The target is a bacterial acyltransferase, and the starting binder is an antibody Fv, numbered sequentially along each chain.

Target sequence: MQYKAGIRKEKENIITAPIIINDFVWINFNAIILKGVTIGEGAIIAAGAVVTKDVPPFTLVGGNPARVIKQLPH

Starting design: VH: EVQLVESGGGLVQPGGSLRLSCAASGFTFSSYAMHWVRQAPGQGLEWVAYIYISSGSTSYADSVKGRFTISADTSKNTAYLQMNSLRAEDTAVYYCARALGGGRRPPEAVSLAYWGQGTLVTVSS VL: DIQMTQSPSSLSASVGDRVTITCRASQSIAIFVAWYQQKPGKAPKLLIYSASRLASGVPSRFSGSRSGTDFTLTISSLQPEDFATYYCQQFDFLTDVATFGQGTKVEIK

Predicted complex (target, then binder):
């Protein structure tokens, strides 16, 4: 926001959202996980992945933006 | 107390077959992954195969794929390695190992926390 | 195809020394690493899993770290019982295959 519109309510528009990482997740190096994302139990985050959406359980995701690569045997 | 006891090793001719057993006790057998790892005399460790006991999911090293089959019998708390078409390079001490967890705990399923004492397989004419 | 290149193949050290052993994985996107100790005539023992997590009952002088595809086992102050061979082990969640490094023999100087 770069415009001055009357009252300064816009500082309260900063959105914070937690990252939730469930049990038995493995996150490889240089992964980026955006705010508000939930990573399901047993998921694997590939190296360099940019995770912009929730990751289902027992799923390998990768790329930018991250996409499902395979379902993990479990 | 977790215990793993391998058996079934011995002397076998090239082209022969052998079945190894890994008798397990002291834990809930179906909750874990079981692996086989071998070590040729004076050499390093070579991973052979795993099984996720609950789901039956398996994987093999390329060196044994198509010749070896890992399996488990939950009624006997025993994992097996059926070895067919044996070659001289299969000569090794064979260890069974229990992972820290099963397939529902992926980092733990591939971390080999408990090992048997090994059984020797010699493939020689 | 994942390869683990472990170095050095052997080293000589004195009690109290800081020892560093390195494994380099070939390029892969989903690599897990663990470290094992093996003494002659014995089965291997798990030391470190998930690159840096200490296994139960393992002394705190052992630690693991990662920088990209380079993985390091460190013994901060070598003890007499630490003279053994050490192996890294990778697992690739893309291919479901494990591989061990070639091993590093740690000998008393």
């Amino acid at each position: 926001m770069q415009y001055k519109a009357g009252i300064r309510k816009e500082k309260e528009n900063i959105i914070t959202a937690p990252i939730i990482i469930n049990d038995f997740v493995w996150i490889n190096f240089n992964a980026i996980i955006l705010k508000g994302v939930t990573i399901g139990e047993g998921a694997i985050i590939a190296a360099g992945a940019v995770v912009t959406k929730d990751v289902p359980p027992f799923t390998l995701v990768g790329g930018n933006p991250a996409r499902v690569i395979k379902q993990l045997p479990h | 107390e977790v215990q793993l006891v391998e058996s079934g090793g011995g002397l076998v001719q090239p082209g022969g077959s052998l079945r190894l057993s890994c008798a397990a006790s002291g834990f809930t057998f179906s909750s874990y992954a079981m692996h086989w790892v071998r070590q040729a005399p004076g050499q390093g460790l070579e991973w052979v195969a795993y099984i996720y006991i609950s789901s039956g999911s398996t994987s093999y090293a390329d060196s044994v794929k198509g010749r070896f089959t890992i399996s488990a019998d939950t009624s006997k708390n025993t994992a097996y390695l059926q070895m067919n078409s044996l070659r001289a390079e299969d000569t090794a001490v064979y260890y069974c190992a229990r992972a820290l967890g099963g397939g529902r705990r992926p980092p733990e399923a591939v971390s080999l926390a408990y090992w048997g004492q090994g059984t020797l397989v010699t493939v020689s004419s | 195809d994942i390869q683990m290149t472990q170095s050095p193949s052997s080293l000589s050290a004195s009690v109290g020394d800081r020892v560093t052993i390195t494994c380099r994985a070939s390029q892969s996107i989903a690599i897990f690493v663990a470290w094992y100790q093996q003494k002659p005539g014995k089965a291997p023992k798990l030391l470190i899993y998930s690159a840096s997590r200490l296994a139960s009952g393992v002394p705190s002088r052992f630690s693991g770290s990662r920088s990209g595809t380079d993985f390091t086992l460190t013994i901060s102050s070598l003890q007499p019982e630490d003279f053994a061979t050490y192996y890294c082990q990778q697992f690739d969640f893309l291919t479901d295959v494990a591989t061990f490094g070639q091993g590093t023999k740690v000998e008393i100087k």

The heavy-chain CDR-H3 loop lies against the target's F24, G42, F58 and H74, while heavy-chain Y52 rests on target P73 and H74. Light-chain loops cover target W26, I44, A46 and L60, and light-chain D96 forms a salt bridge with target K70. Every structure and outcome here comes from computer prediction, with nothing measured in an assay. Each step is compared with the parent, the best design so far.

## Step 1: CDR-H2 and the light chain

What happens with heavy-chain Y to F at position 50 and Y to N at 52, plus light-chain I to V at 31 and L to Y at 94? Predicted binding is far weaker, and the parent stays.

The variant has no reliable pose, so no mutation can be singled out. In the parent, heavy-chain Y52 covers target P73 and H74, and light-chain L94 lies on target L60. A smaller asparagine or bulkier tyrosine may fit those places poorly.

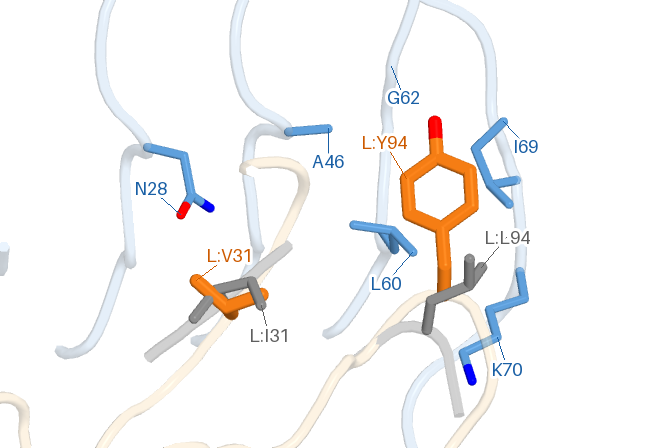
Light-chain L to Y at 94 and I to V at 31 are shown with target N28, L60 and K70, with old side chains gray, new ones orange and target residues blue. The close-ups each come from a single predicted structure, whose polar contacts are dashed; the text goes by what most predictions agree on, which may be fewer bonds.

## Step 2: Rings and charges

How about heavy-chain Y to F at position 52, S to A at 57 and R to Y at 104, with light-chain D to N at 96? Predicted binding drops sharply, and the set is discarded.

Again the placement is uncertain. Neutral asparagine cannot keep light-chain D96's salt bridge to target K70, and heavy-chain R104 had leaned on target F58 and H74. Either change could matter.

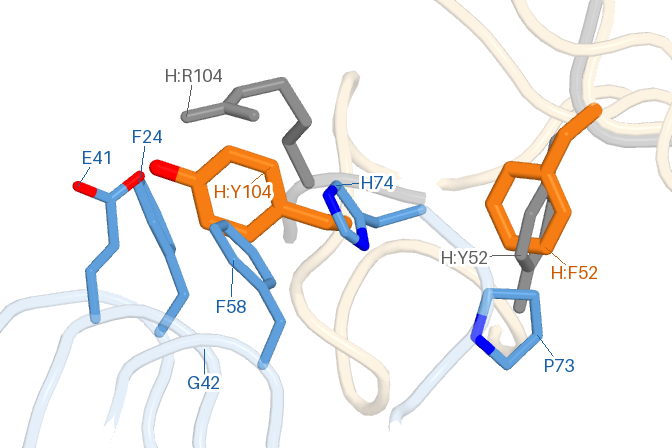
Heavy-chain R to Y at 104 and Y to F at 52 are laid onto the parent's pose near target F58, P73 and H74.

## Step 3: CDR-H3 and CDR-L1

What follows from heavy-chain G to S at position 103 and R to S at 105, with light-chain I to L at 31 and F to D at 32? Predicted binding is stronger, and this becomes the parent.

Heavy-chain G103 only brushed the target, whereas serine packs against target H74 and hydrogen-bonds to its backbone. Heavy-chain S105 still meets target F24. Light-chain D32 settles against target W26, which phenylalanine merely grazed, although light-chain position 31 loses its backbone hydrogen bonding to target W26 and N28. The gain belongs to the set.

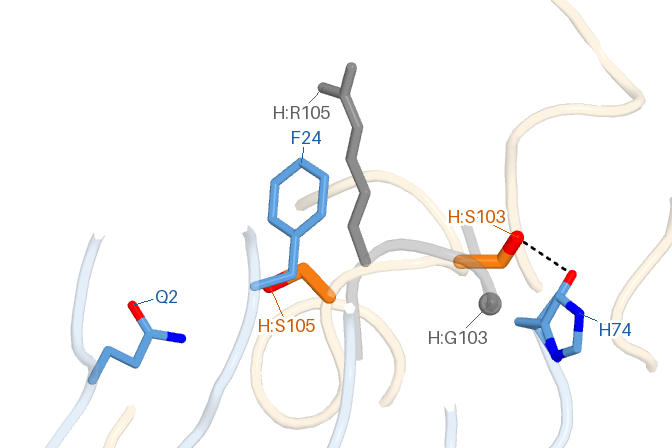
Heavy-chain G to S at 103 and R to S at 105 appear with target F24 and H74.

## Step 4: Two phenylalanines

What do heavy-chain S to F at position 105 and light-chain I to F at 29 do? They make predicted binding much weaker and are dropped.

In the parent, these positions touch target F24 and A46, respectively. Either ring might crowd its neighbors, but without a dependable pose the cause stays open.

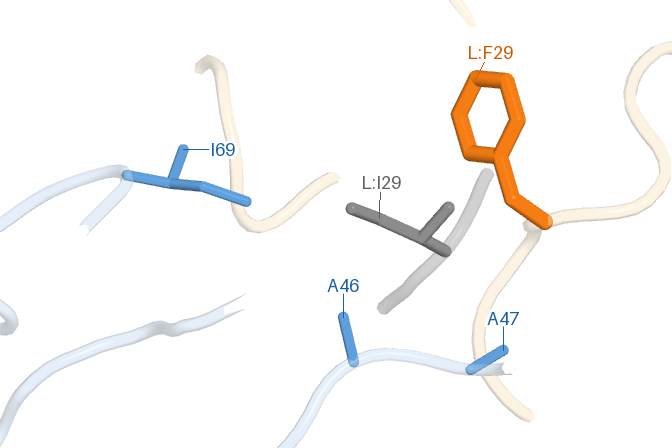
Light-chain I to F at 29 is laid onto the parent's pose beside target A46, A47 and I69.

## Step 5: Light-chain position 31

Does light-chain L to I at position 31 matter? Predicted binding is essentially unchanged, so leucine stays.

Both isomers only skim target W26 and N28. Restoring isoleucine does not restore the starting hydrogen bonding, which suggests that it depended on the loop's surroundings.

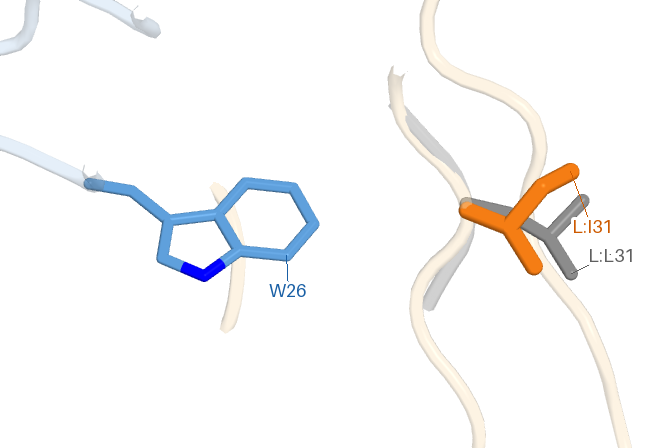
Light-chain L to I at 31 sits beside target W26.

## Step 6: CDR-L2

And light-chain S to I at position 50? Predicted binding strengthens, and the mutation is kept.

In this parent, serine has no consistent target contact, while isoleucine packs against target W26. A larger, nonpolar side chain plausibly buries more of the indole ring, and this lone mutation earns the credit.

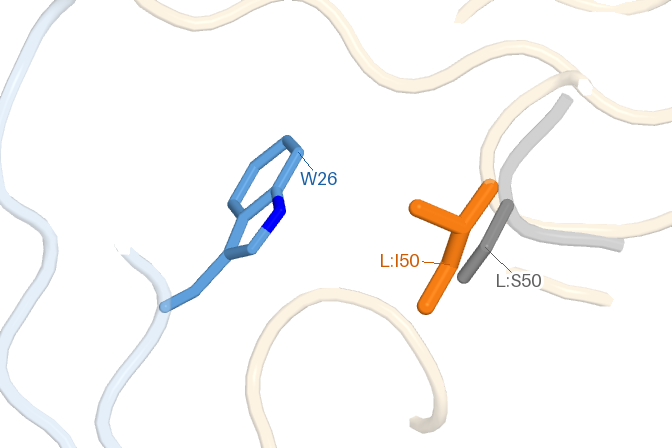
Light-chain S to I at 50 is drawn with target W26.

## Step 7: CDR-H3 and two light-chain loops

What comes of heavy-chain S to Y at position 103 and R to G at 104, with light-chain D to F at 32 and V to K at 97? Predicted binding is far weaker, and none is kept.

No trustworthy pose emerges. In the parent, heavy-chain R104 now lies along target F24 and F58 and forms a salt bridge with target E41. Glycine can supply neither packing nor charge, though the other mutations may contribute.

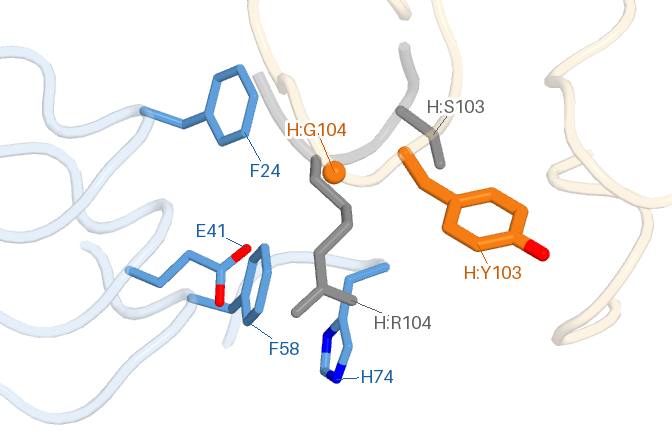
Heavy-chain R to G at 104 and S to Y at 103 appear with target F24, E41, F58 and H74.

## Step 8: A proline in CDR-H3

How does the design take heavy-chain S to Y at position 57, S to G at 103 and R to P at 104, plus light-chain L to I at 94? Predicted binding falls steeply, so the parent stands.

Heavy-chain P104 still touches target F24 and F58 but loses the salt bridge to E41, and heavy-chain G103 lets go of target H74. Heavy-chain P106 also leaves target G42. Heavy-chain Y57 packs on target P73 and light-chain I94 gains a backbone hydrogen bond to target K70, apparently too little compensation.

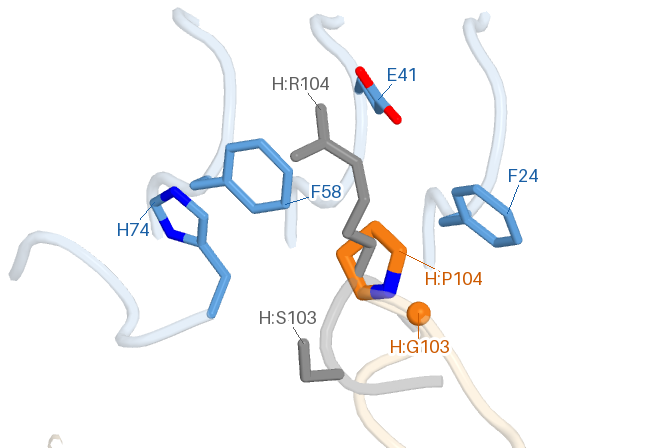
Heavy-chain R to P at 104 and S to G at 103 are shown with target F24, E41, F58 and H74.

## Step 9: Light-chain position 93

What about light-chain F to W at position 93? Predicted binding is much weaker, and phenylalanine remains.

The parent's ring packs against target W26 and I44. Tryptophan keeps I44 and the backbone hydrogen bond to target K70, but trades W26 for L72. The larger ring probably cannot sit the same way.

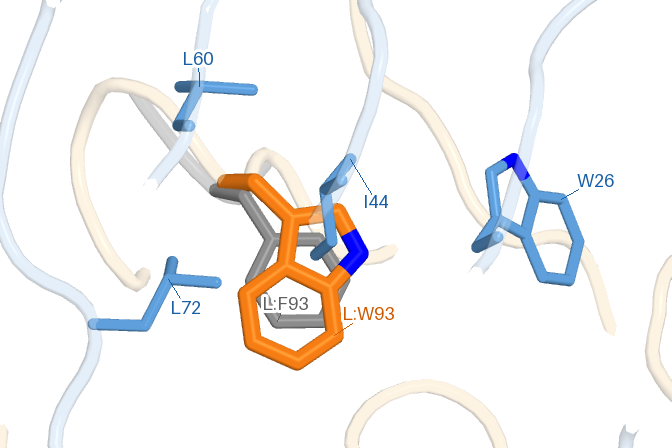
Light-chain F to W at 93 lies among target W26, I44, L60 and L72.

## Step 10: Two hydroxyl groups

What if the light chain takes I to S at position 29 and F to Y at 93? The pair greatly weakens predicted binding and is set aside.

Light-chain Y93 keeps phenylalanine's contacts, but light-chain S29 loses both the packing on target A46 and the backbone hydrogen bond with A47. That loss is a plausible cause, though the tyrosine's hydroxyl may also suit its nonpolar surroundings poorly.

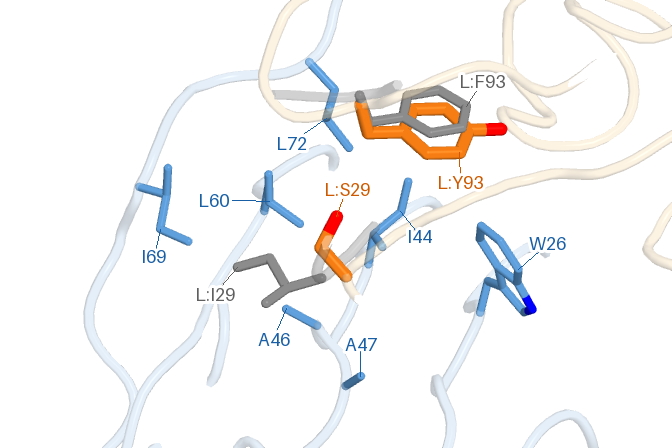
Light-chain F to Y at 93 and I to S at 29 appear with target W26, I44, A46 and A47.

## Step 11: Paired changes in each chain

Where do heavy-chain R to G at position 104 and P to I at 106, with light-chain L to F at 31 and D to F at 32, lead? To far weaker predicted binding, leaving the parent in place.

The pose is unresolved. As in step 7, the arginine that pairs with target E41 and the aspartate against target W26 are both gone. So is the proline resting on target G42 and I44, and these effects cannot be separated.

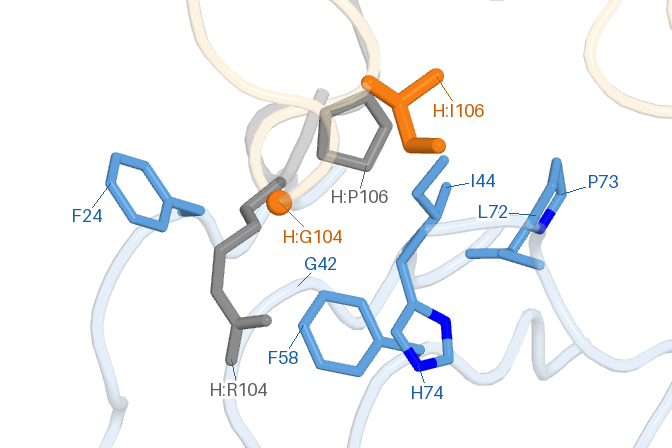
Heavy-chain R to G at 104 and P to I at 106 are drawn with target F24, G42, I44 and F58.

## Step 12: Positions 99 and 29

What results from heavy-chain A to G at position 99 with light-chain I to F at 29? Predicted binding is stronger, and both carry forward.

Light-chain F29 keeps isoleucine's contacts with target A46 and A47 and extends to the nonpolar I69. Light-chain S28 now meets target F29, and light-chain L94 regains its backbone hydrogen bond to target K70. Heavy-chain position 99 has no stable contact either way but might alter loop shape. The same phenylalanine appeared in step 4, so its effect seems to depend on the accompanying changes.

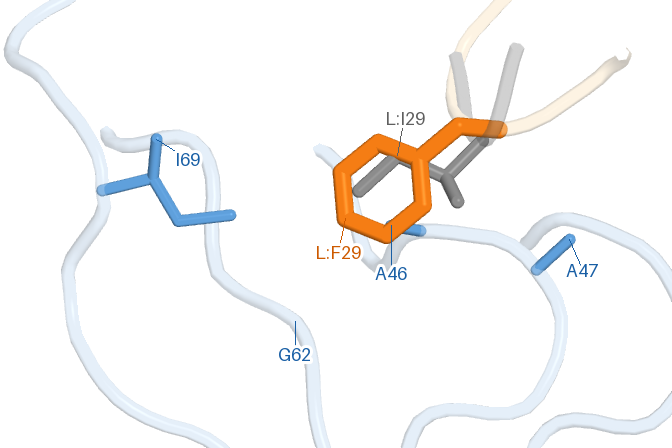
Light-chain I to F at 29 is shown with target A46, A47, G62 and I69.

## Step 13: Two serines

Do heavy-chain S to N at position 105 and light-chain S to T at 28 make a difference? Predicted binding grows stronger, giving a new parent.

The partners remain target F24 and F29, respectively. Slightly larger polar side chains may cover these rings better, but the contacts alone do not explain the gain.

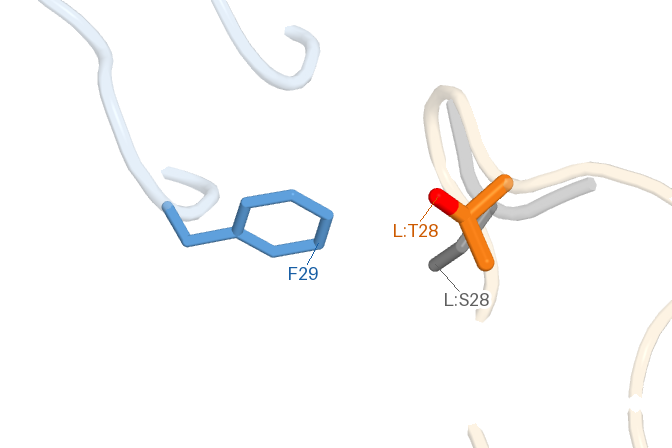
Light-chain S to T at 28 sits beside target F29.

## Step 14: Methionine in CDR-L3

How does light-chain F to M at position 93 fare? Predicted binding is far weaker, and the mutation is dropped.

Methionine keeps the contacts with target W26, I44 and K70, so they offer no explanation. Taken with the tryptophan and tyrosine variants, this suggests a site that favors phenylalanine's particular flat, nonpolar shape.

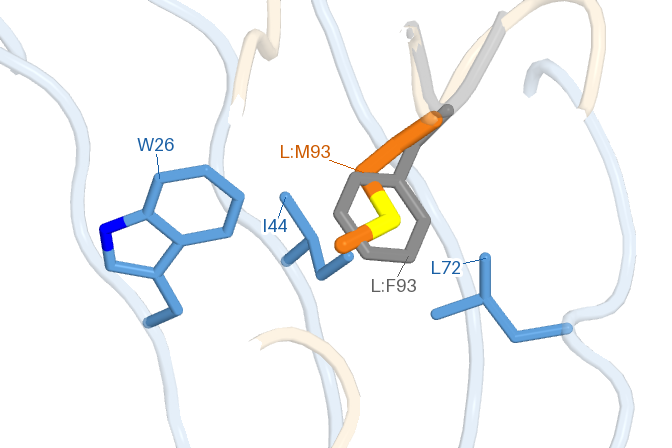
Light-chain F to M at 93 appears with target W26, I44 and L72.

## Step 15: Positions 106 and 31

What happens with heavy-chain P to F at position 106 and light-chain L to M at 31? Predicted binding weakens greatly, and the parent is retained.

Heavy-chain F106 keeps target I44 but exchanges G42 for W26, which light-chain M31 also packs against. Meanwhile light-chain T28 leaves target F29, and light-chain F29 loses target I69 and its hydrogen bond with A47. Crowding around W26 may displace CDR-L1.

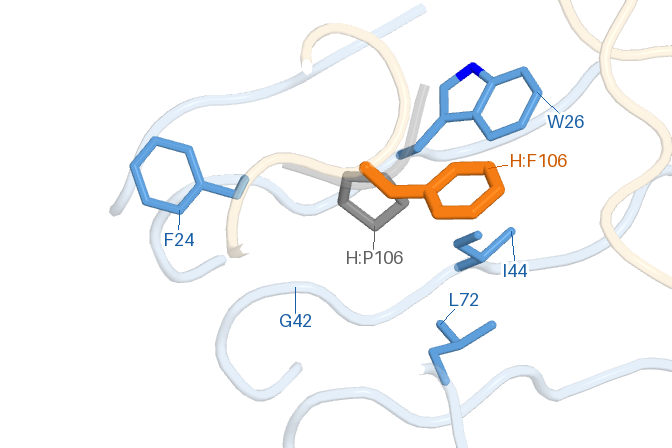
Heavy-chain P to F at 106 is drawn with target W26, G42 and I44.

## What this target wants

The best design comes from step 13, with a confidently modelled interface and far stronger predicted binding than the start. It carries heavy-chain G99, S103 and N105 and light-chain T28, F29, L31, D32 and I50.

Its sequence: VH: EVQLVESGGGLVQPGGSLRLSCAASGFTFSSYAMHWVRQAPGQGLEWVAYIYISSGSTSYADSVKGRFTISADTSKNTAYLQMNSLRAEDTAVYYCARGLGGSRNPPEAVSLAYWGQGTLVTVSS VL: DIQMTQSPSSLSASVGDRVTITCRASQTFALDVAWYQQKPGKAPKLLIYIASRLASGVPSRFSGSRSGTDFTLTISSLQPEDFATYYCQQFDFLTDVATFGQGTKVEIK

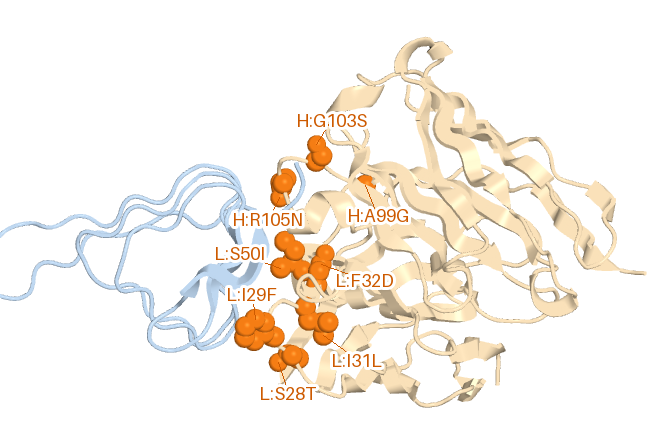
The whole complex shows the target in pale blue, the binder in pale orange and side chains that differ from the start as orange spheres.

The predictions favor close-fitting nonpolar side chains in the light chain: I50 on target W26, F93 against target W26 and I44, and F29 over target A46, G62 and I69. The first two have single-mutation support. The favored design also keeps complementary charges, with heavy-chain R104 at target E41 and light-chain D96 at target K70, though neither is tested alone. Compact residues complete the fit: heavy-chain S103 at target H74, N105 at target F24 and P106 at target G42 and I44, with light-chain T28 at target F29 and D32 at target W26.

The predictions argue against replacing light-chain F93. More tentatively, they disfavor removing those charges, shrinking light-chain position 29 to serine, or putting bulky side chains at heavy-chain positions 103 and 106.